# Shaping a minibinder for a Brevibacterium DUF2087 protein

The target is a DUF2087 domain-containing protein from Brevibacterium, possibly just one domain of it.

Target sequence: MTTHSDFKKLVRARMERTGENYTSALAALNLDRDAARAQHERLIRSHFEDGRLEDGRLLRIPARRRPRFAVVLELLARFEPGATYSESQVNAILREVHEDVAHLRRELVDYRLLERDSRGTYWVTATAPVRDANEAQETGDWERIWLPEFLGGAQR

Starting minibinder: MEVSAYKEGGKIYVRVGKDEFEFEANITLKRIERLFKRLGYFEKDEKEIEKLLKKIEKELKKQ

Modelled complex:
Amino acid sequence: MTTHSDFKKLVRARMERTGENYTSALAALNLDRDAARAQHERLIRSHFEDGRLEDGRLLRIPARRRPRFAVVLELLARFEPGATYSESQVNAILREVHEDVAHLRRELVDYRLLERDSRGTYWVTATAPVRDANEAQETGDWERIWLPEFLGGAQR
Amino acid sequence: MEVSAYKEGGKIYVRVGKDEFEFEANITLKRIERLFKRLGYFEKDEKEIEKLLKKIEKELKKQ
């Protein structure tokens, strides 16, 4: 799914930030997006059964932080912004990915991608989390590019 | 299975059997459809879920 007006807003925001004309900003956004996606996929494709990121099982939870965070982003993509989930519903989605559901759920919450309240209700964060310098080294470019689009209605 | 959908207080409340959902009013129907697909509801009763999605669409259009 594409929302043409949302993409135009991203292009114009880049123009304002960089001084590029529309055509140059559009081309650079597409290149930045393609490069970040390729790096993201390279980090984690072999961690998913048959290389299927969207619906495949995770063969193991990565020990290194960068690939582990990239996995966490793929897990987030299986949830819908604007919906609330009980813990059992979160677990049902995550169980299709890996047996260590509690670990996956904790990672999503610890990175502030899923939020929860005291009643055990979960939801996708309404706004992209601010990343400090240490976190930014672990999270990379794909989150910066994809997460605002995902929260705004873009498809993964 | 029991299904229902209604809008209250700027949110949409949906039941599918024992499962209860709360959606923000600005959620798209496509997002709800993906959620139901991922939870396996279409495999259980495709026609009933399609009817529910139409009811949800009507609720999304209410003020």

The site centres on the target's loop from E80 to S86 and the helices flanking it, which the 63-residue binder meets mainly with its third strand and first helix. All structures and binding effects here are computed, not measured. Every change is made to the binder, starting from the current lead, the best design so far.

## Round 1: R34K and R38M

In the first helix, R34 forms a salt bridge with target E80, while R38 touches target R78 and I93 and hydrogen-bonds to the R78 backbone. Do R34K and R38M improve affinity?

Prediction: No, affinity is far poorer, and the binder cannot be placed reliably. Lysine keeps the charge, but both replacements give up arginine's broad hydrogen-bonding tip, which may matter here.

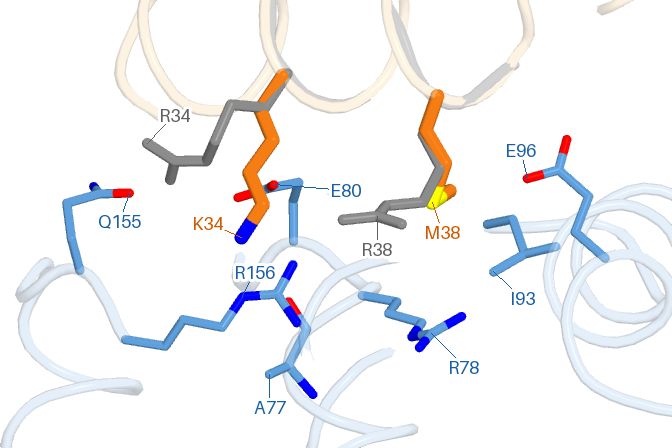
R34K and R38M overlaid on the lead's pose near target R78, E80 and I93, with old side chains gray, new ones orange and target residues blue. Here and below, any dashes link polar atoms that lie close in one sampled model; the text follows the consensus of the predictions, so the two can differ.

## Round 2: D19W and F21L

On the third strand, D19 grazes target Q89 and F21 rests against it. Would D19W and F21L be worth keeping?

Prediction: No, binding declines sharply, with no dependable docking. Tryptophan may be too bulky, or leucine a poor substitute for the ring.

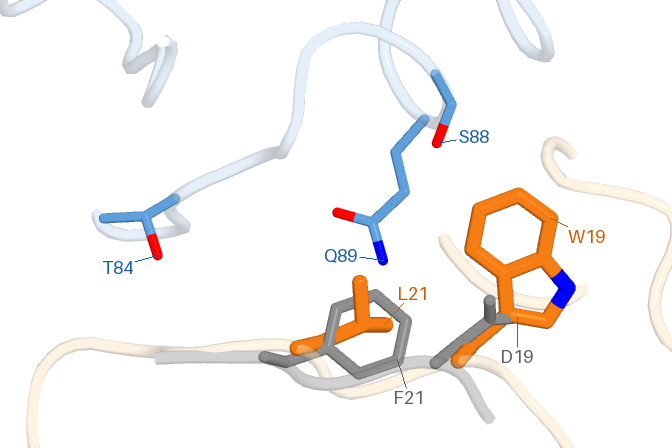
D19W and F21L beside target T84, S88 and Q89.

## Round 3: E20N and R38K

Strand residue E20 hydrogen-bonds through its backbone to target Q89, and R38 lies against target R78 and I93. Is E20N with R38K an upgrade or a downgrade?

Prediction: A large downgrade, leaving the binding mode uncertain. Asparagine tends to suit strands poorly, and lysine may not reproduce arginine's bond to the R78 backbone.

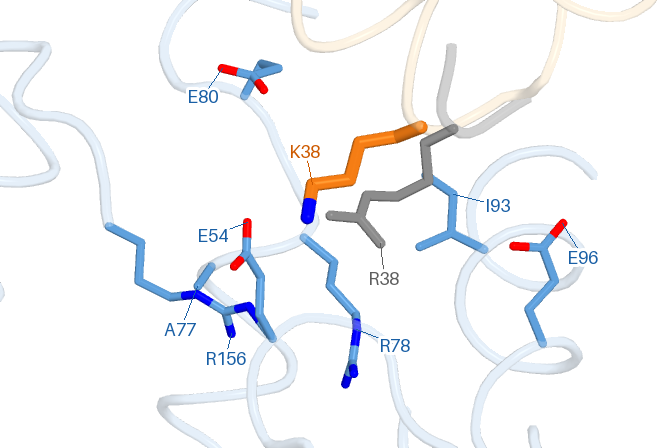
R38K near target E54, R78 and I93.

## Round 4: F23Y, E24Q, I27M and R34Y

F23 touches target A83, E24 pairs backbones with target G82, loop residue I27 touches both, and R34 bridges to target E80. Do F23Y, E24Q, I27M and R34Y improve binding?

Prediction: No, they make it much worse, and no trustworthy complex emerges. Tyrosine cannot form the salt bridge, though any of the four changes could be responsible.

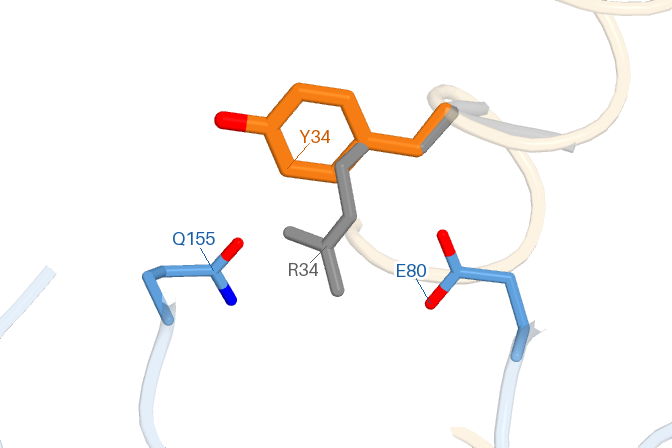
R34Y overlaid on the lead's pose near target E80 and Q155.

## Round 5: R31I and R34S

Both helix arginines form salt bridges with target E80. R31 also touches target P81 and hydrogen-bonds to the backbone of target F150. Do R31I and R34S give better affinity?

Prediction: No, far poorer, with no settled placement. Removing both positive charges probably leaves acidic E80 without a partner.

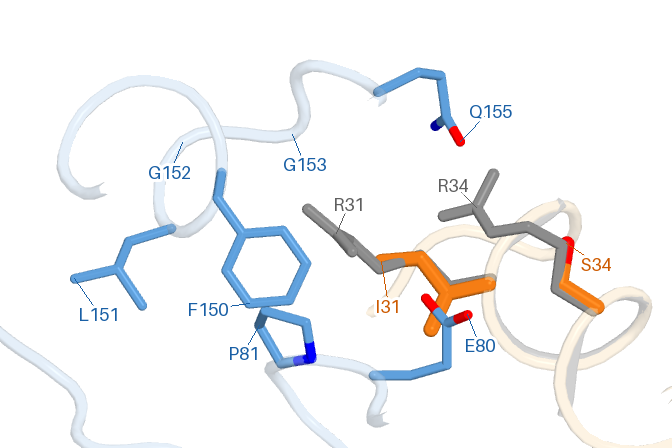
R31I and R34S overlaid on the lead's pose near target E80, P81 and F150.

## Round 6: F21E and F23Y

These strand phenylalanines lie against target Q89 and A83, respectively. Would F21E and F23Y be worth adopting?

Prediction: No, binding falls steeply and the docking becomes unreliable. Adding a charge and a hydroxyl to a greasy surface may disturb the interface or the binder's own fold.

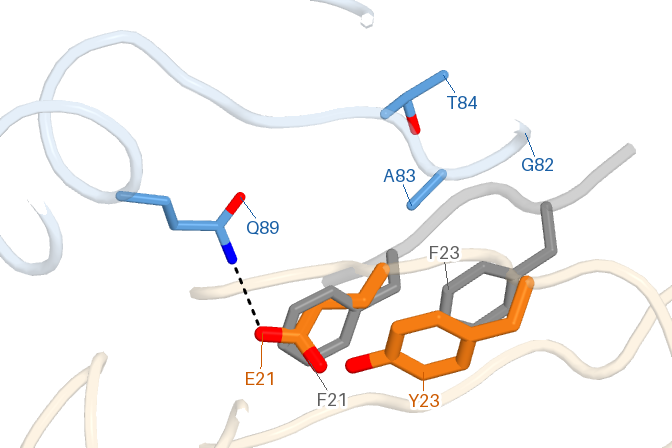
F21E and F23Y near target A83, T84 and Q89.

## Round 7: E20K and R31K

E20 offers its backbone to target Q89, while R31 reaches target E80, P81 and F150. Is E20K with R31K a step up or down?

Prediction: A long step down, without a credible bound arrangement. Lysine may be unable to engage E80 and the F150 backbone together, although the charge reversal at position 20 could also contribute.

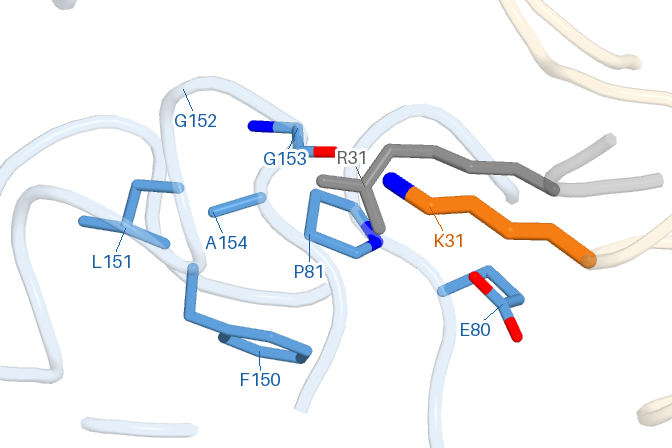
R31K near target E80, P81 and F150.

## Round 8: D19L and E24L

Along the strand, D19 brushes target Q89 and E24 pairs with the backbone of target G82. Do D19L and E24L improve binding?

Prediction: No, it becomes much worse, and the binder's position is unresolved. Leucine can make the same backbone bonds, so the cost may lie in replacing acidic side chains with greasy ones.

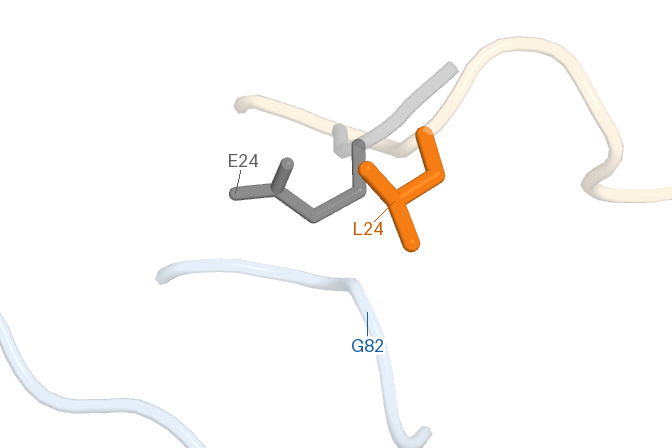
E24L beside target G82.

## Round 9: Y6K and I49M

Y6 in the first strand and I49 in the second helix make no consistent contact with the target. Do Y6K and I49M raise affinity?

Prediction: Yes, affinity is far better, and this variant becomes the current lead. Neither new residue steadily touches the target, and binder F21 loses its contact with target Q89. The contacts do not explain the gain; an effect on the binder's fold is one possibility.

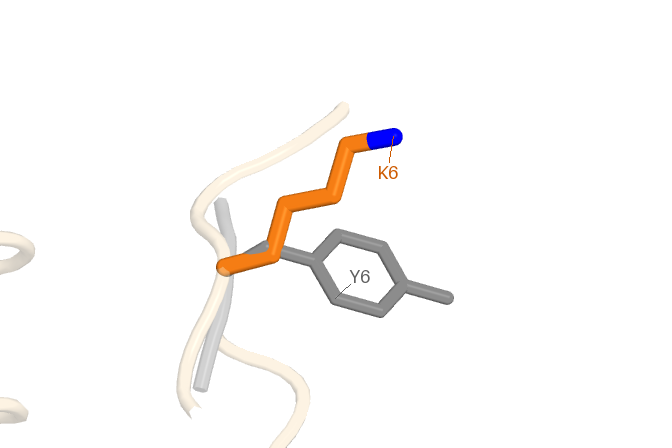
Y6K, with no target residue close enough to draw.

## Round 10: K30H and L39E

In the first helix, K30 has no regular target partner, while L39 now rests on target Q89 and I93. Would K30H and L39E be worth keeping?

Prediction: No, binding drops heavily, with no convincing placement. A charged glutamate is probably a poor neighbour for nonpolar I93.

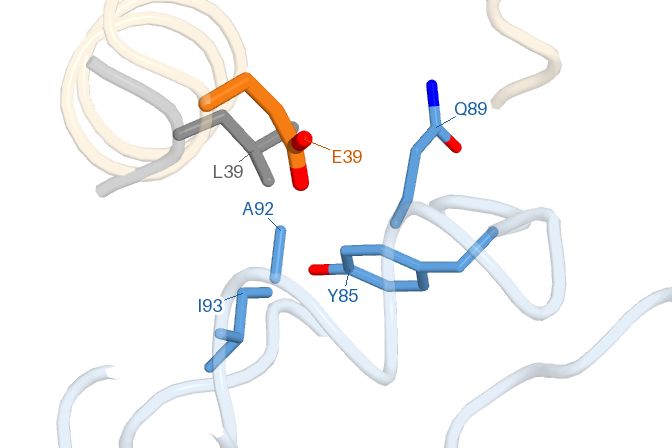
L39E overlaid on the lead's pose near target Y85, Q89, A92 and I93.

## Round 11: E24Q and R31W

E24 pairs with target G82, and R31 links target E80 to the F150 backbone. Is E24Q with R31W an upgrade or a downgrade?

Prediction: A severe downgrade, and the complex is poorly defined. Tryptophan offers bulk but no charge for E80, while glutamine removes the acid at position 24. Either could hurt.

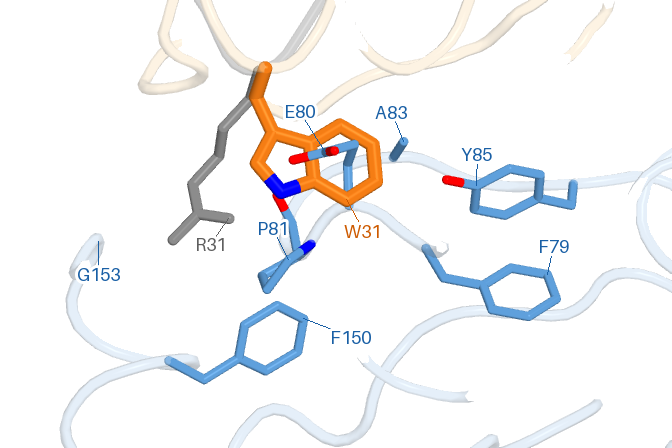
R31W overlaid on the lead's pose near target E80, P81 and F150.

## Round 12: E24D and L35V

E24 lies alongside target G82, and helix residue L35 touches target Y85. Do E24D and L35V improve binding?

Prediction: Yes, and both pass into the current lead. D24 preserves the backbone pairing and the negative charge, while V35 touches target E80 as well as Y85. Shorter side chains may let the surfaces fit more closely, but the credit belongs to the pair.

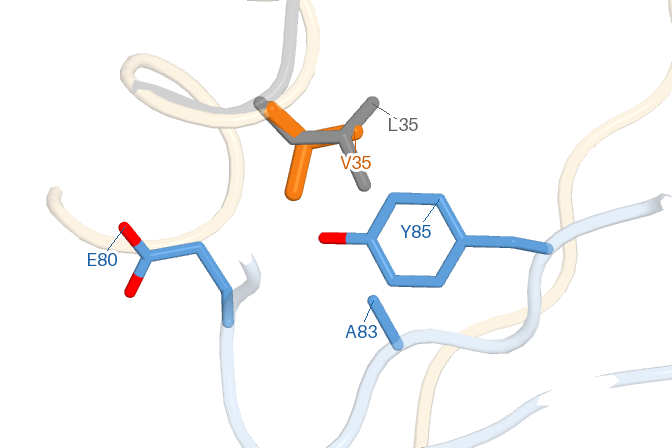
L35V near target E80, A83 and Y85.

## Round 13: E22I and K55M

Strand residue E22 pairs backbones with target T84, while K55 in the second helix has no lasting target contact. Do E22I and K55M give better affinity?

Prediction: No, about equal affinity, so the current lead stands. I22 keeps the pairing and also nestles against T84, M55 finds no steady partner, and binder R34 gains a hydrogen bond to target Q155. Extra contacts need not bring a net gain.

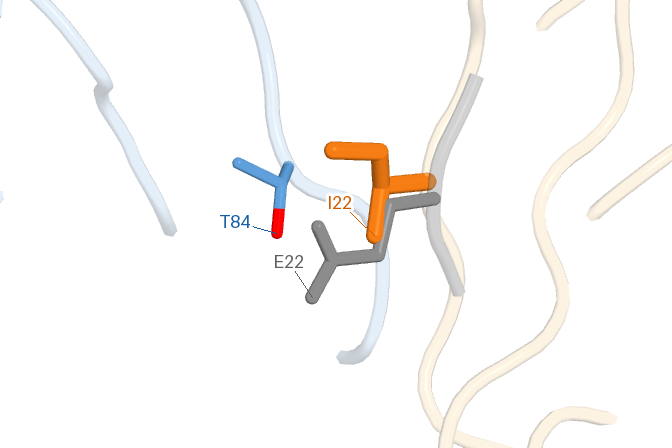
E22I beside target T84.

## Round 14: E22D and L39Y

E22 runs alongside target T84, and L39 touches target Q89 and I93. Would E22D and L39Y be worth adopting?

Prediction: No, binding declines greatly. D22 keeps the backbone pairing and adds a hydrogen bond to T84, while Y39 retains Q89 but loses I93. That lost nonpolar contact is a plausible cause, as is aspartate's weak preference for strands.

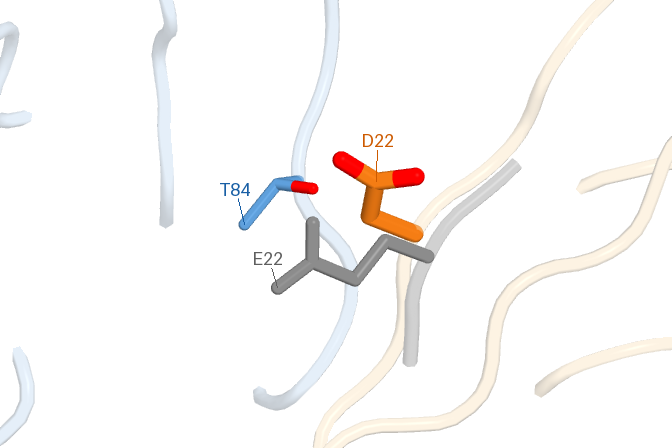
E22D beside target T84.

## Round 15: E22D, F23Y, R31A and R38I

E22 and F23 meet target T84 and A83, and R31 holds target E80, P81 and F150. R38 touches target R78 and I93 and now hydrogen-bonds to the backbone of target E54. Are E22D, F23Y, R31A and R38I an upgrade or a downgrade?

Prediction: A major downgrade, with no reliable docking. Alanine and isoleucine cannot replace the arginines' polar contacts, though the strand changes may share the blame.

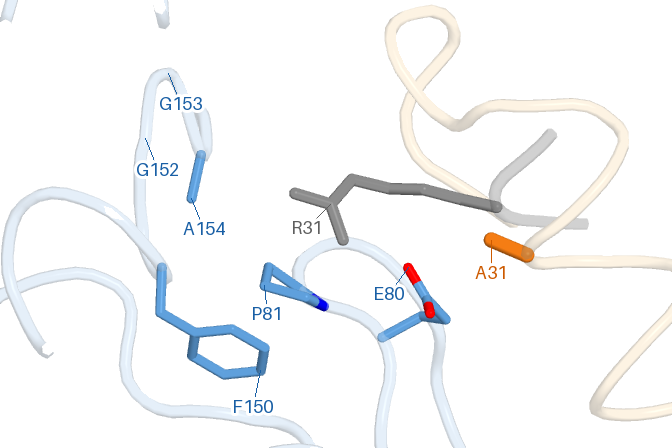
R31A near target E80, P81 and F150.

## Round 16: E8R, D19E, E22I and K55M

E8 in the first strand, D19 and K55 have no steady target partners in the current lead, while E22 pairs with target T84. Do E8R, D19E, E22I and K55M improve binding?

Prediction: Yes, and all four are kept. The longer E19 touches and hydrogen-bonds to target Q89, I22 again lies against T84, and R8 and M55 make no consistent target contact. Since E22I with K55M was roughly neutral, the gain probably depends on E8R, D19E or both. The new bond makes D19E the easier explanation.

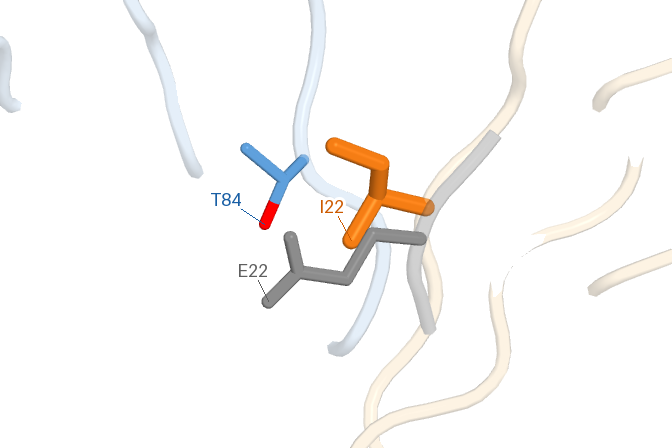
E22I next to target T84.

## What this target wants

The round 16 design is the best overall, with a confidently modelled interface and far better predicted binding than the start. It carries Y6K, E8R, D19E, E22I, E24D, L35V, I49M and K55M.

Final minibinder: MEVSAKKRGGKIYVRVGKEEFIFDANITLKRIERVFKRLGYFEKDEKEMEKLLKMIEKELKKQ

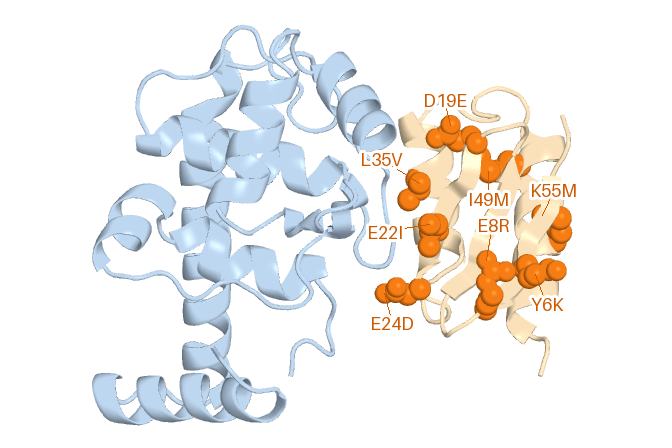
The final complex, with the target pale blue, the binder pale orange and side chains that differ from the start as orange spheres.

The predictions favor a binder strand whose positions 22 and 24 pair backbones with target T84 and G82, with glutamates at 19 and 20 beside target Q89. Position 22 accepts glutamate or isoleucine, position 24 fares best with an acid, and F23 and I27 supply nonpolar contact with target A83 and G82.

On the helix, they favor arginines at 31 and 34 for target E80, and another at 38 despite the like charge of target R78. Aliphatic V35 and L39 suit target Y85 and I93. Positions away from the interface also deserve attention, given the large predicted gain from Y6K with I49M.

Since changes always came in groups, the warnings are tentative. The predictions argue against replacing the three arginines, even with lysine, and against large greasy residues at 19, tyrosine at 23, uncharged residues at 24, and glutamate or tyrosine at 39.